# Shaping a minibinder for a topoisomerase C-terminal repeat protein

The surface this binder covers is a set of strands bearing isoleucine, tyrosine and phenylalanine side chains, bordered by loops rich in lysine, aspartate, serine and glycine. It belongs to a topoisomerase C-terminal repeat-containing protein from Carnobacterium maltaromaticum. The 87-residue minibinder meets it mainly through its second and third helices.

Target sequence: MGVVGNCPKCNGEIRKIEYTRKSDKKKIAFYGCSGKSDGCDFSLNTKFSGKSLTLKNVQDLLEKGVTTKIKGFKSTKNSGKTYDAKIKLVDYKMAPSFD

Starting binder: NKKKKKKRGIKFTIRVGGKTYEFSFKDLAENEGLLEDPLSNPGKTYSKIMRLLAKNGVPEEDQDEVGQQFFQMFMDLIEDMMEEMED

All structures and outcomes here are computed predictions, with no binding measurements behind them. Each mutant is made from, and compared with, the parent sequence, meaning the best design up to that point. Residues belong to the binder unless identified as the target's.

## 1. Mutant N41R/K55R

Q: How does N41R/K55R change affinity for the target?

A: It is predicted to raise it, and this mutant becomes the parent sequence. Loop residue N41 only grazes target D41 and S43, whereas the longer, positive arginine forms a salt bridge with that aspartate. Position 55 in helix 2 makes no lasting contact either way, so the bridge is the likelier cause, though it is not tested alone.

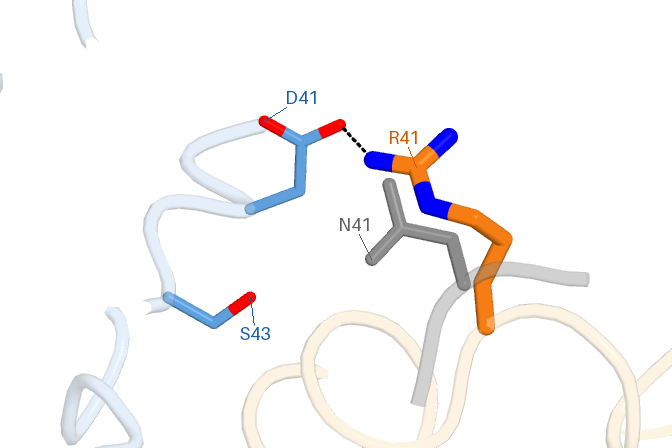
N41R beside target D41 and S43, with the old side chain gray, the new one orange and target residues blue. Each close-up shows one of several predicted models, with close polar atoms joined by dashes; the text counts only contacts that most of the models share.

## 2. Mutant F70L/F71L/D76N

Q: Is binding preserved in the F70L/F71L/D76N mutant?

A: Yes, predicted binding is essentially preserved, and the parent sequence stays. In helix 3, F71 lies against target I17, Y19 and F30, while the smaller leucine keeps only target F30. N76 still touches target K22, and position 70 remains out of contact. The reduced hydrophobic coverage seems tolerable in this combination.

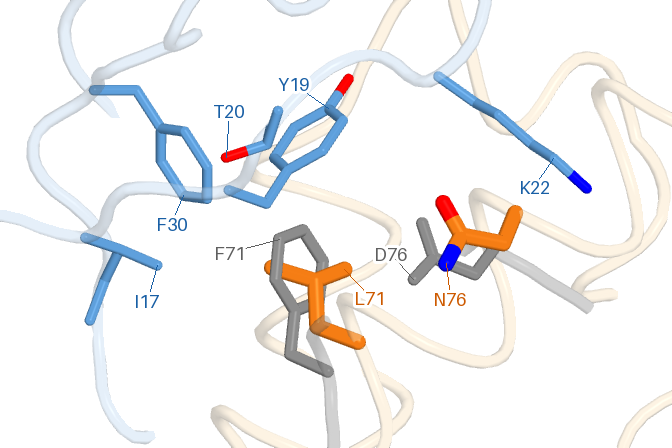
F71L and D76N with target I17, Y19, T20, K22 and F30.

## 3. Mutant E60D/Q68K

Q: Is E60D/Q68K harmful or helpful to the complex?

A: Neither; it is predicted to be roughly neutral and is not kept. Shortening E60 in helix 3 removes its salt bridge to target K36, while K68 settles against target I17, which glutamine only brushed. The effects may cancel, or both may be small.

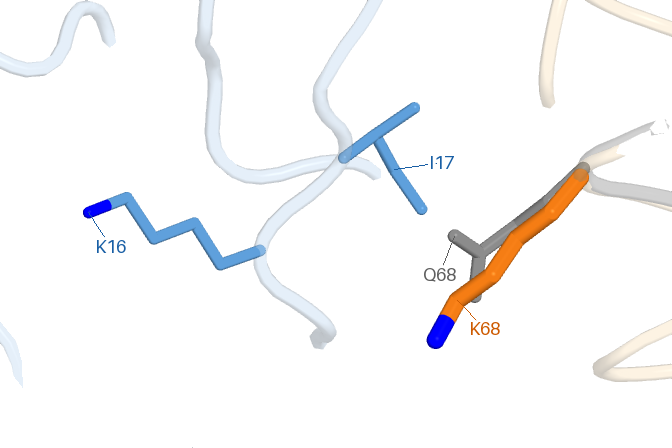
Q68K near target K16 and I17.

## 4. Mutant P38A

Q: What does P38A do to affinity?

A: It lowers the predicted affinity, so proline stays. Neither residue at this loop position holds onto the target, and the contacts do not explain the loss. Proline restricts the backbone, so it may help shape the loop leading into helix 2.

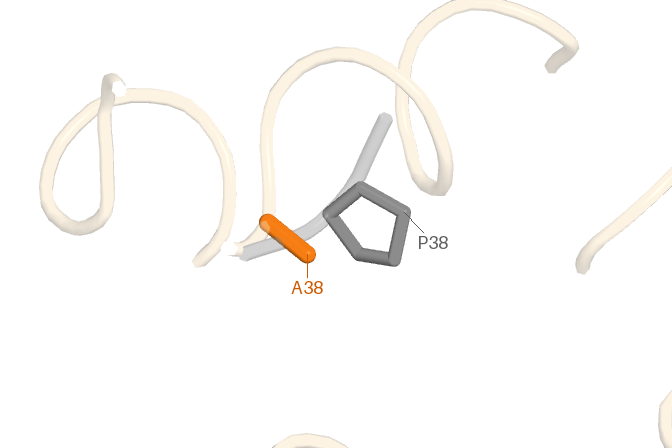
P38A, with no target residue close enough to be drawn.

## 5. Mutant R55N/E60N/Q72L

Q: Does the R55N/E60N/Q72L mutant retain binding?

A: Predicted binding is greatly reduced, and the mutant is dropped. In helix 3, L72 still meets target Y19 but cannot make glutamine's hydrogen bond to the backbone of target T20. N60 gives up the bridge to target K36, and position 55 stays out of contact. Since mutant 3 tolerated losing that bridge, Q72L is the stronger suspect.

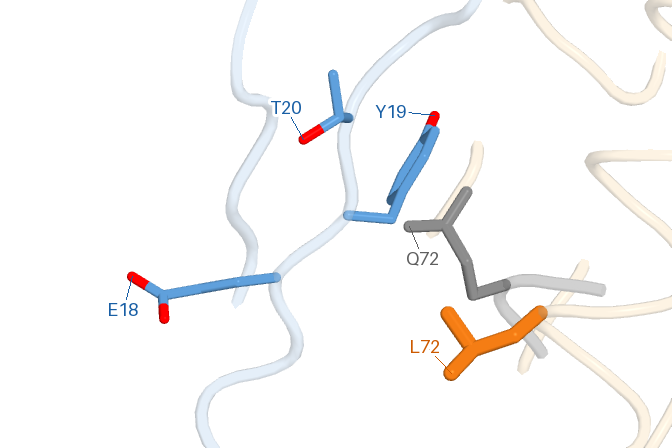
Q72L with target E18, Y19 and T20.

## 6. Mutant P42M/Y46N/M75V

Q: Does P42M/Y46N/M75V help or harm the complex?

A: It is predicted to harm it and is not adopted. Y46 in helix 2 spans target I17, F30, G32 and C33. Asparagine loses the packing against the last two, although it hydrogen bonds to the backbone of target C33. M42 and V75 keep their predecessors' partners, while E60 loses its bridge to target K36. Removing the broad ring plausibly loosens the fit, but no mutation is isolated.

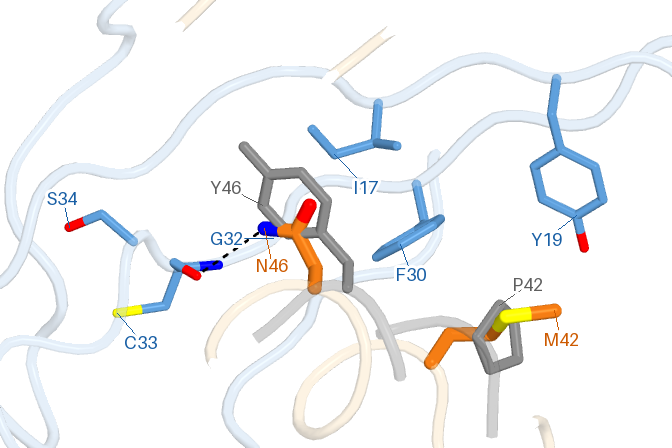
Y46N and P42M with target I17, Y19, F30, G32 and C33.

## 7. Mutant K44R/Y46Q/E79Q

Q: How does K44R/Y46Q/E79Q affect affinity?

A: Computed affinity falls, so the parent sequence is unchanged. Q46 reaches target I17 and F30 but no longer target G32 and C33, again suggesting that a polar amide replaces the ring poorly. In helix 3, Q79 retains hydrogen bonds to target S23 but loses the one to the backbone of target K22. R44 in helix 2 adds a contact with target G39.

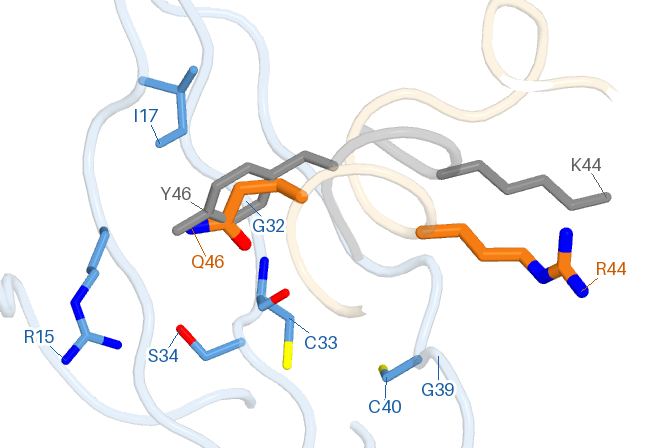
Y46Q and K44R with target I17, G32, C33, G39 and C40.

## 8. Mutant M75F

Q: Is binding preserved with M75F?

A: No, it is predicted to drop sharply, and methionine is retained. Both side chains touch target Y19 from helix 3, but in the mutant P42 loses that tyrosine, R51 loses target G35, and the S47 hydrogen bond moves from the backbone of target C33 to that of target C40. A rigid, bulky ring may crowd a spot that flexible methionine fits, disturbing helix 2 as well.

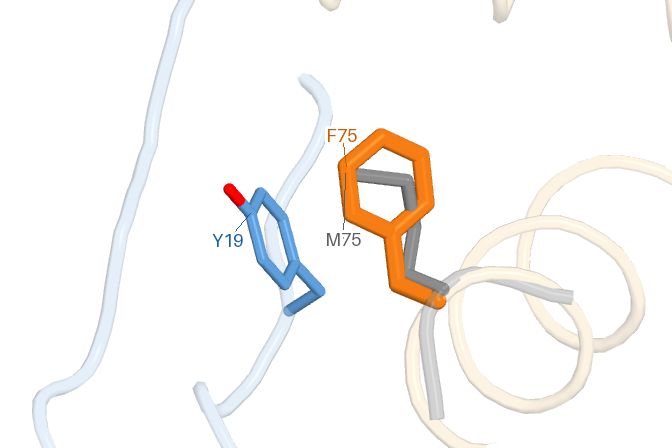
M75F next to target Y19.

## 9. Mutant K44R/Y46V/E60V

Q: Is K44R/Y46V/E60V harmful or helpful?

A: Harmful, by prediction, and it is set aside. V46 keeps target I17 and F30 but loses target G32 and C33, V60 cannot bridge to target K36, and R44 only skims target C40 and D41. The binder also shifts on the surface. Valine loses the same packing as the amides did, hinting that size and shape matter at position 46.

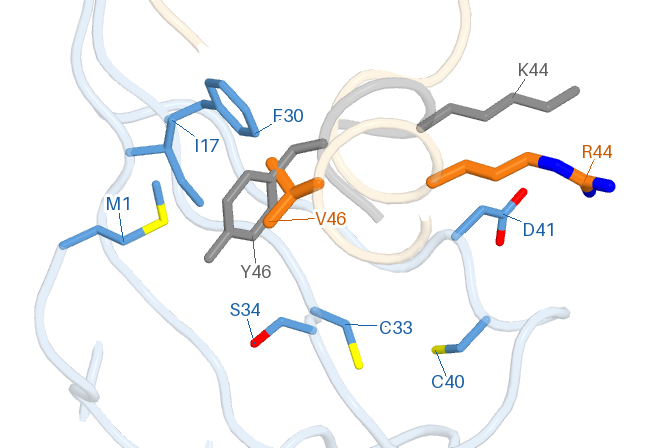
Y46V and K44R with target I17, F30, C33, C40 and D41.

## 10. Mutant K44R

Q: How does K44R alone change affinity?

A: It raises the predicted affinity and joins the parent sequence. Lysine and arginine both rest against target D41, so the contacts reveal no clear cause, though arginine's broad charged tip may suit that spot better. The losses in mutants 7 and 9 therefore probably come from their other mutations.

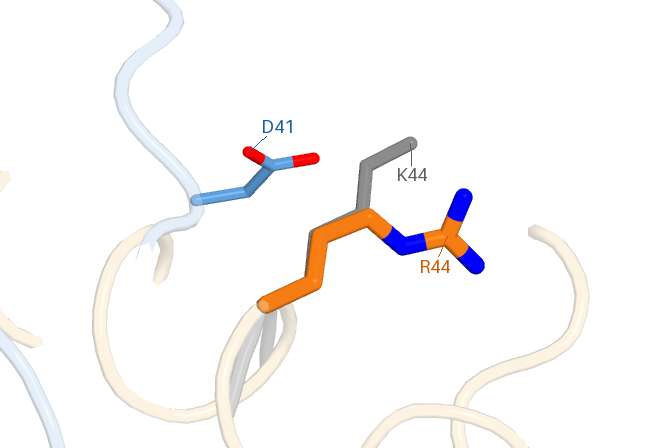
K44R beside target D41.

## 11. Mutant K7Y

Q: Is binding maintained in the K7Y mutant?

A: Yes, modelled binding is about the same, and the mutation is not carried forward. Neither lysine nor tyrosine engages the target from this loop near the N-terminus, which probably explains the indifference to such different chemistry.

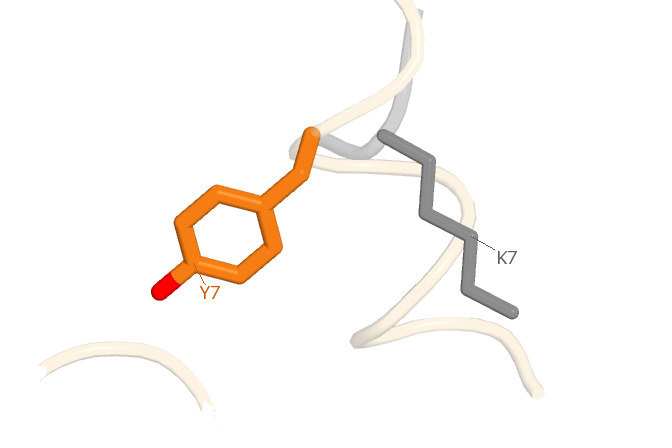
K7Y, with no target residue near enough to appear.

## 12. Mutant L52F/Q68E/F71L

Q: Does L52F/Q68E/F71L harm or help the complex?

A: The computed effect is harmful, so the parent sequence stands. L71 loses target I17, while E68 still touches it. Position 52 in helix 2 has no stable target partner, yet its neighbor R51 loses hydrogen bonds to the backbone of target G35 and S37. The larger F52 may disturb that part of the helix.

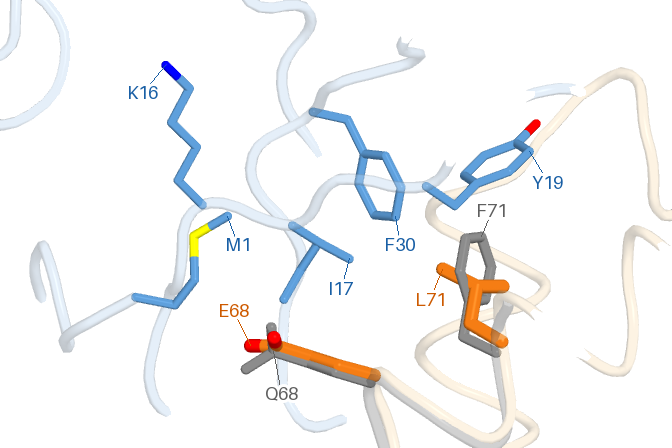
F71L and Q68E with target I17, Y19 and F30.

## 13. Mutant R8A/D64N/E86K

Q: What does R8A/D64N/E86K do to affinity?

A: It is predicted to increase it, and all three mutations enter the parent sequence. In helix 3, N64 stays against target R15 and replaces aspartate's salt bridge with a hydrogen bond. A neutral amide may be more comfortable with acidic target E13 nearby. Loop positions 8 and 86 make no persistent contact, but their charges change too, so the credit cannot be assigned.

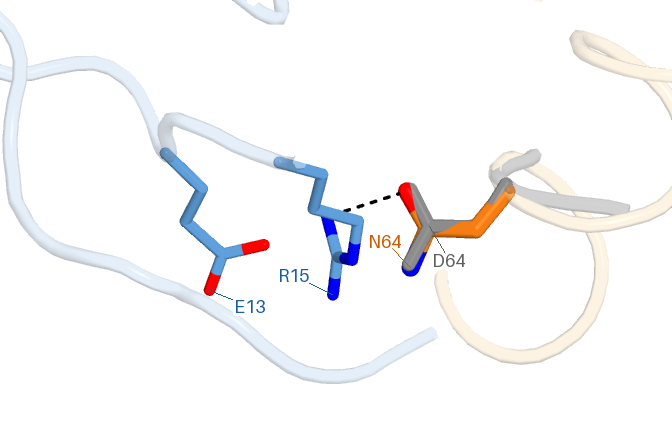
D64N with target E13 and R15.

## 14. Mutant R55K

Q: Is binding preserved in the R55K mutant?

A: Yes, predicted binding is essentially unchanged, and R55 stays. Lysine forms a salt bridge with target D38, which arginine hardly reaches. A bridge at the interface edge may gain little over contact with water. This reversal also supports N41R as the useful part of mutant 1.

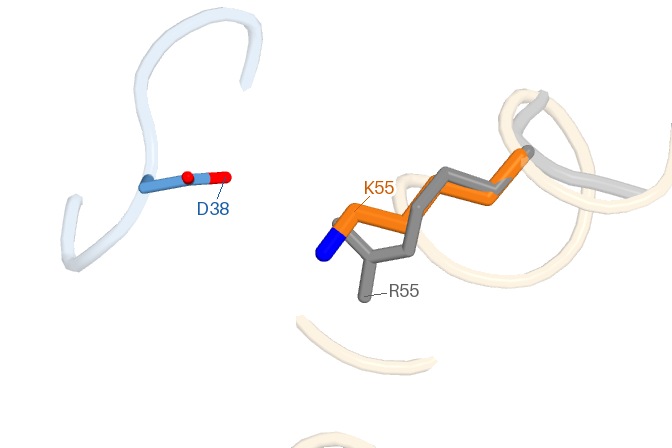
R55K beside target D38.

## 15. Mutant R51K

Q: Is R51K helpful or harmful to the complex?

A: It is predicted to be harmful, so arginine remains. From helix 2, R51 lies against target G35 and G39 and hydrogen bonds to the backbone of target S37 and C40. Lysine exchanges all this for a contact with target D38. Both are positive, so the loop apparently favors arginine's flat tip and its ability to donate hydrogen bonds in several directions.

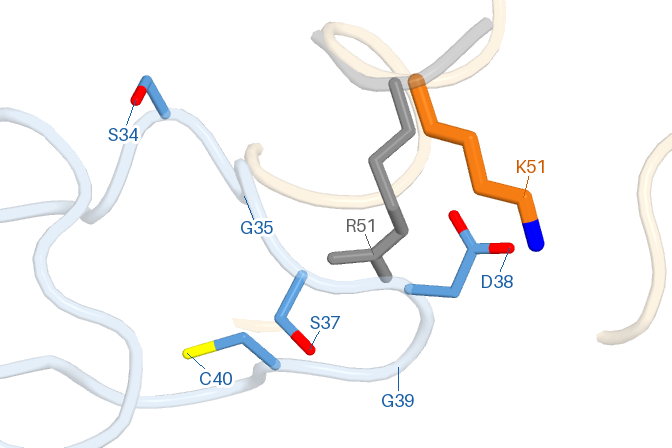
R51K with target G35, S37, D38, G39 and C40.

## 16. Mutant E61K

Q: How does E61K change affinity?

A: It is expected to leave it about the same and is not kept. Although position 61 lies in helix 3 beside E60, neither side chain has a stable target partner, which probably makes the charge reversal easy to absorb.

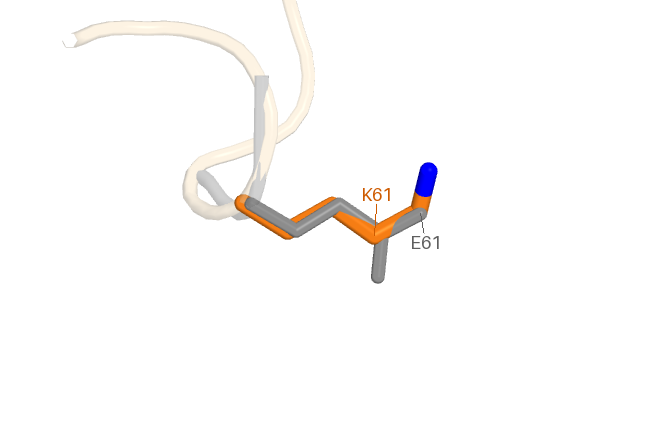
E61K, with no target residue within drawing range.

## 17. Mutant E60R/E79D

Q: Is binding retained with E60R/E79D?

A: No, predicted binding is much weaker, and the mutant is discarded. R60 puts a positive charge where glutamate paired with target K36. The shorter D79 still bonds to the backbone of target K22 but loses its hydrogen bonds to target S23. Charge repulsion and lost reach could both contribute, at opposite ends of helix 3.

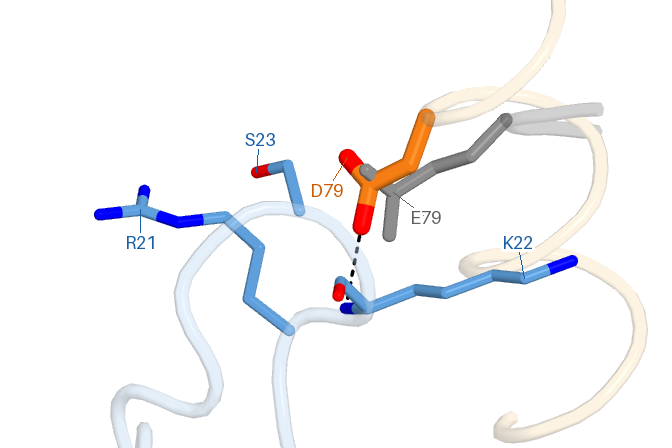
E79D with target R21, K22 and S23.

## 18. Mutant K2H/Q68E/F71L

Q: Is K2H/Q68E/F71L harmful or helpful?

A: Neither; the prediction is roughly neutral, and the parent sequence stays. Loop position 2 is out of contact, E68 keeps target I17, and L71 retains target Y19 and F30. Mutant 12 carried the same helix 3 pair, so L52F looks responsible for that loss, although the parent sequences differ.

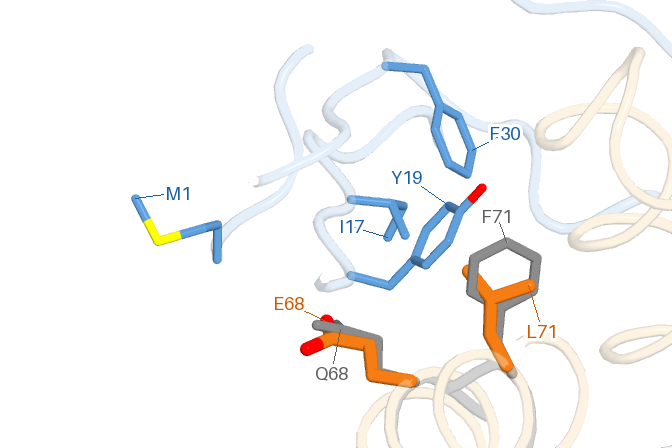
F71L and Q68E near target M1, I17, Y19 and F30.

## 19. Mutant M50I/R55I/Q72H

Q: How does M50I/R55I/Q72H alter affinity?

A: It lowers the computed affinity greatly and is not adopted. H72 touches target Y19 but, like leucine earlier, loses the hydrogen bond to the backbone of target T20. In helix 2, I50 still meets target S34 and I55 has no lasting partner, while R51 trades its backbone hydrogen bonds for a salt bridge with target D38. Either loss of backbone bonding could account for the drop.

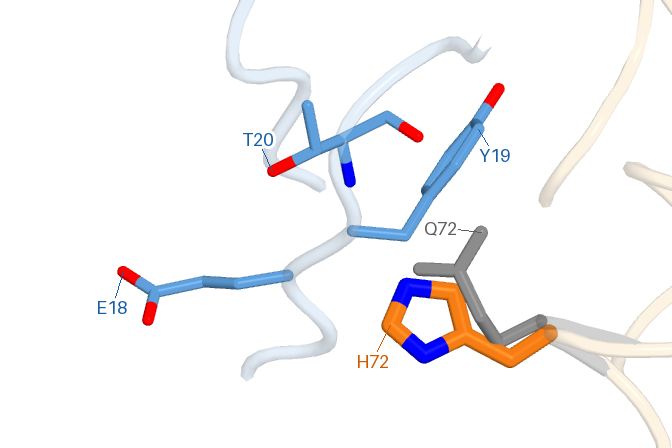
Q72H with target E18, Y19 and T20.

## What this target wants from a binder

The best design is mutant 13, which carries R8A/N41R/K44R/K55R/D64N/E86K relative to the start. It is predicted to bind far better than the starting binder, and its interface is modelled with confidence.

Final sequence: NKKKKKKAGIKFTIRVGGKTYEFSFKDLAENEGLLEDPLSRPGRTYSKIMRLLARNGVPEEDQNEVGQQFFQMFMDLIEDMMEEMKD

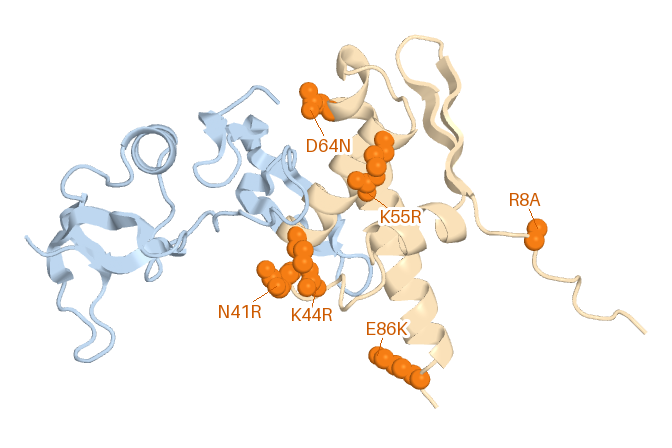
The final complex, with the target pale blue, the binder pale orange and side chains that differ from the start as orange spheres.

At the center, the predictions favor well-fitted packing over target I17, Y19 and F30. That means tyrosine at 46, whose ring extends to target G32 and C33, and flexible methionine at 75, supported by P42 and F71. Leucine can be tolerated at 71.

Along the target loop from G35 to D41, they favor arginines: R41 and R44 beside target D41, and R51 bonding to the backbone. In helix 3, they favor polar side chains with the reach to bond to the target backbone, Q72 for target T20 and E79 for target K22 and S23, along with asparagine at 64 beside target R15. These helix 3 preferences rest on combined mutations and are less certain.

The predictions argue against shrinking Y46, placing phenylalanine at 75, swapping R51 for lysine or replacing P38 with alanine, and more tentatively against phenylalanine at 52 or arginine at 60. An extra salt bridge is no guarantee of a predicted gain here, and keeping side-chain fit and hydrogen bonds to the target's backbone appears to be the safer guide.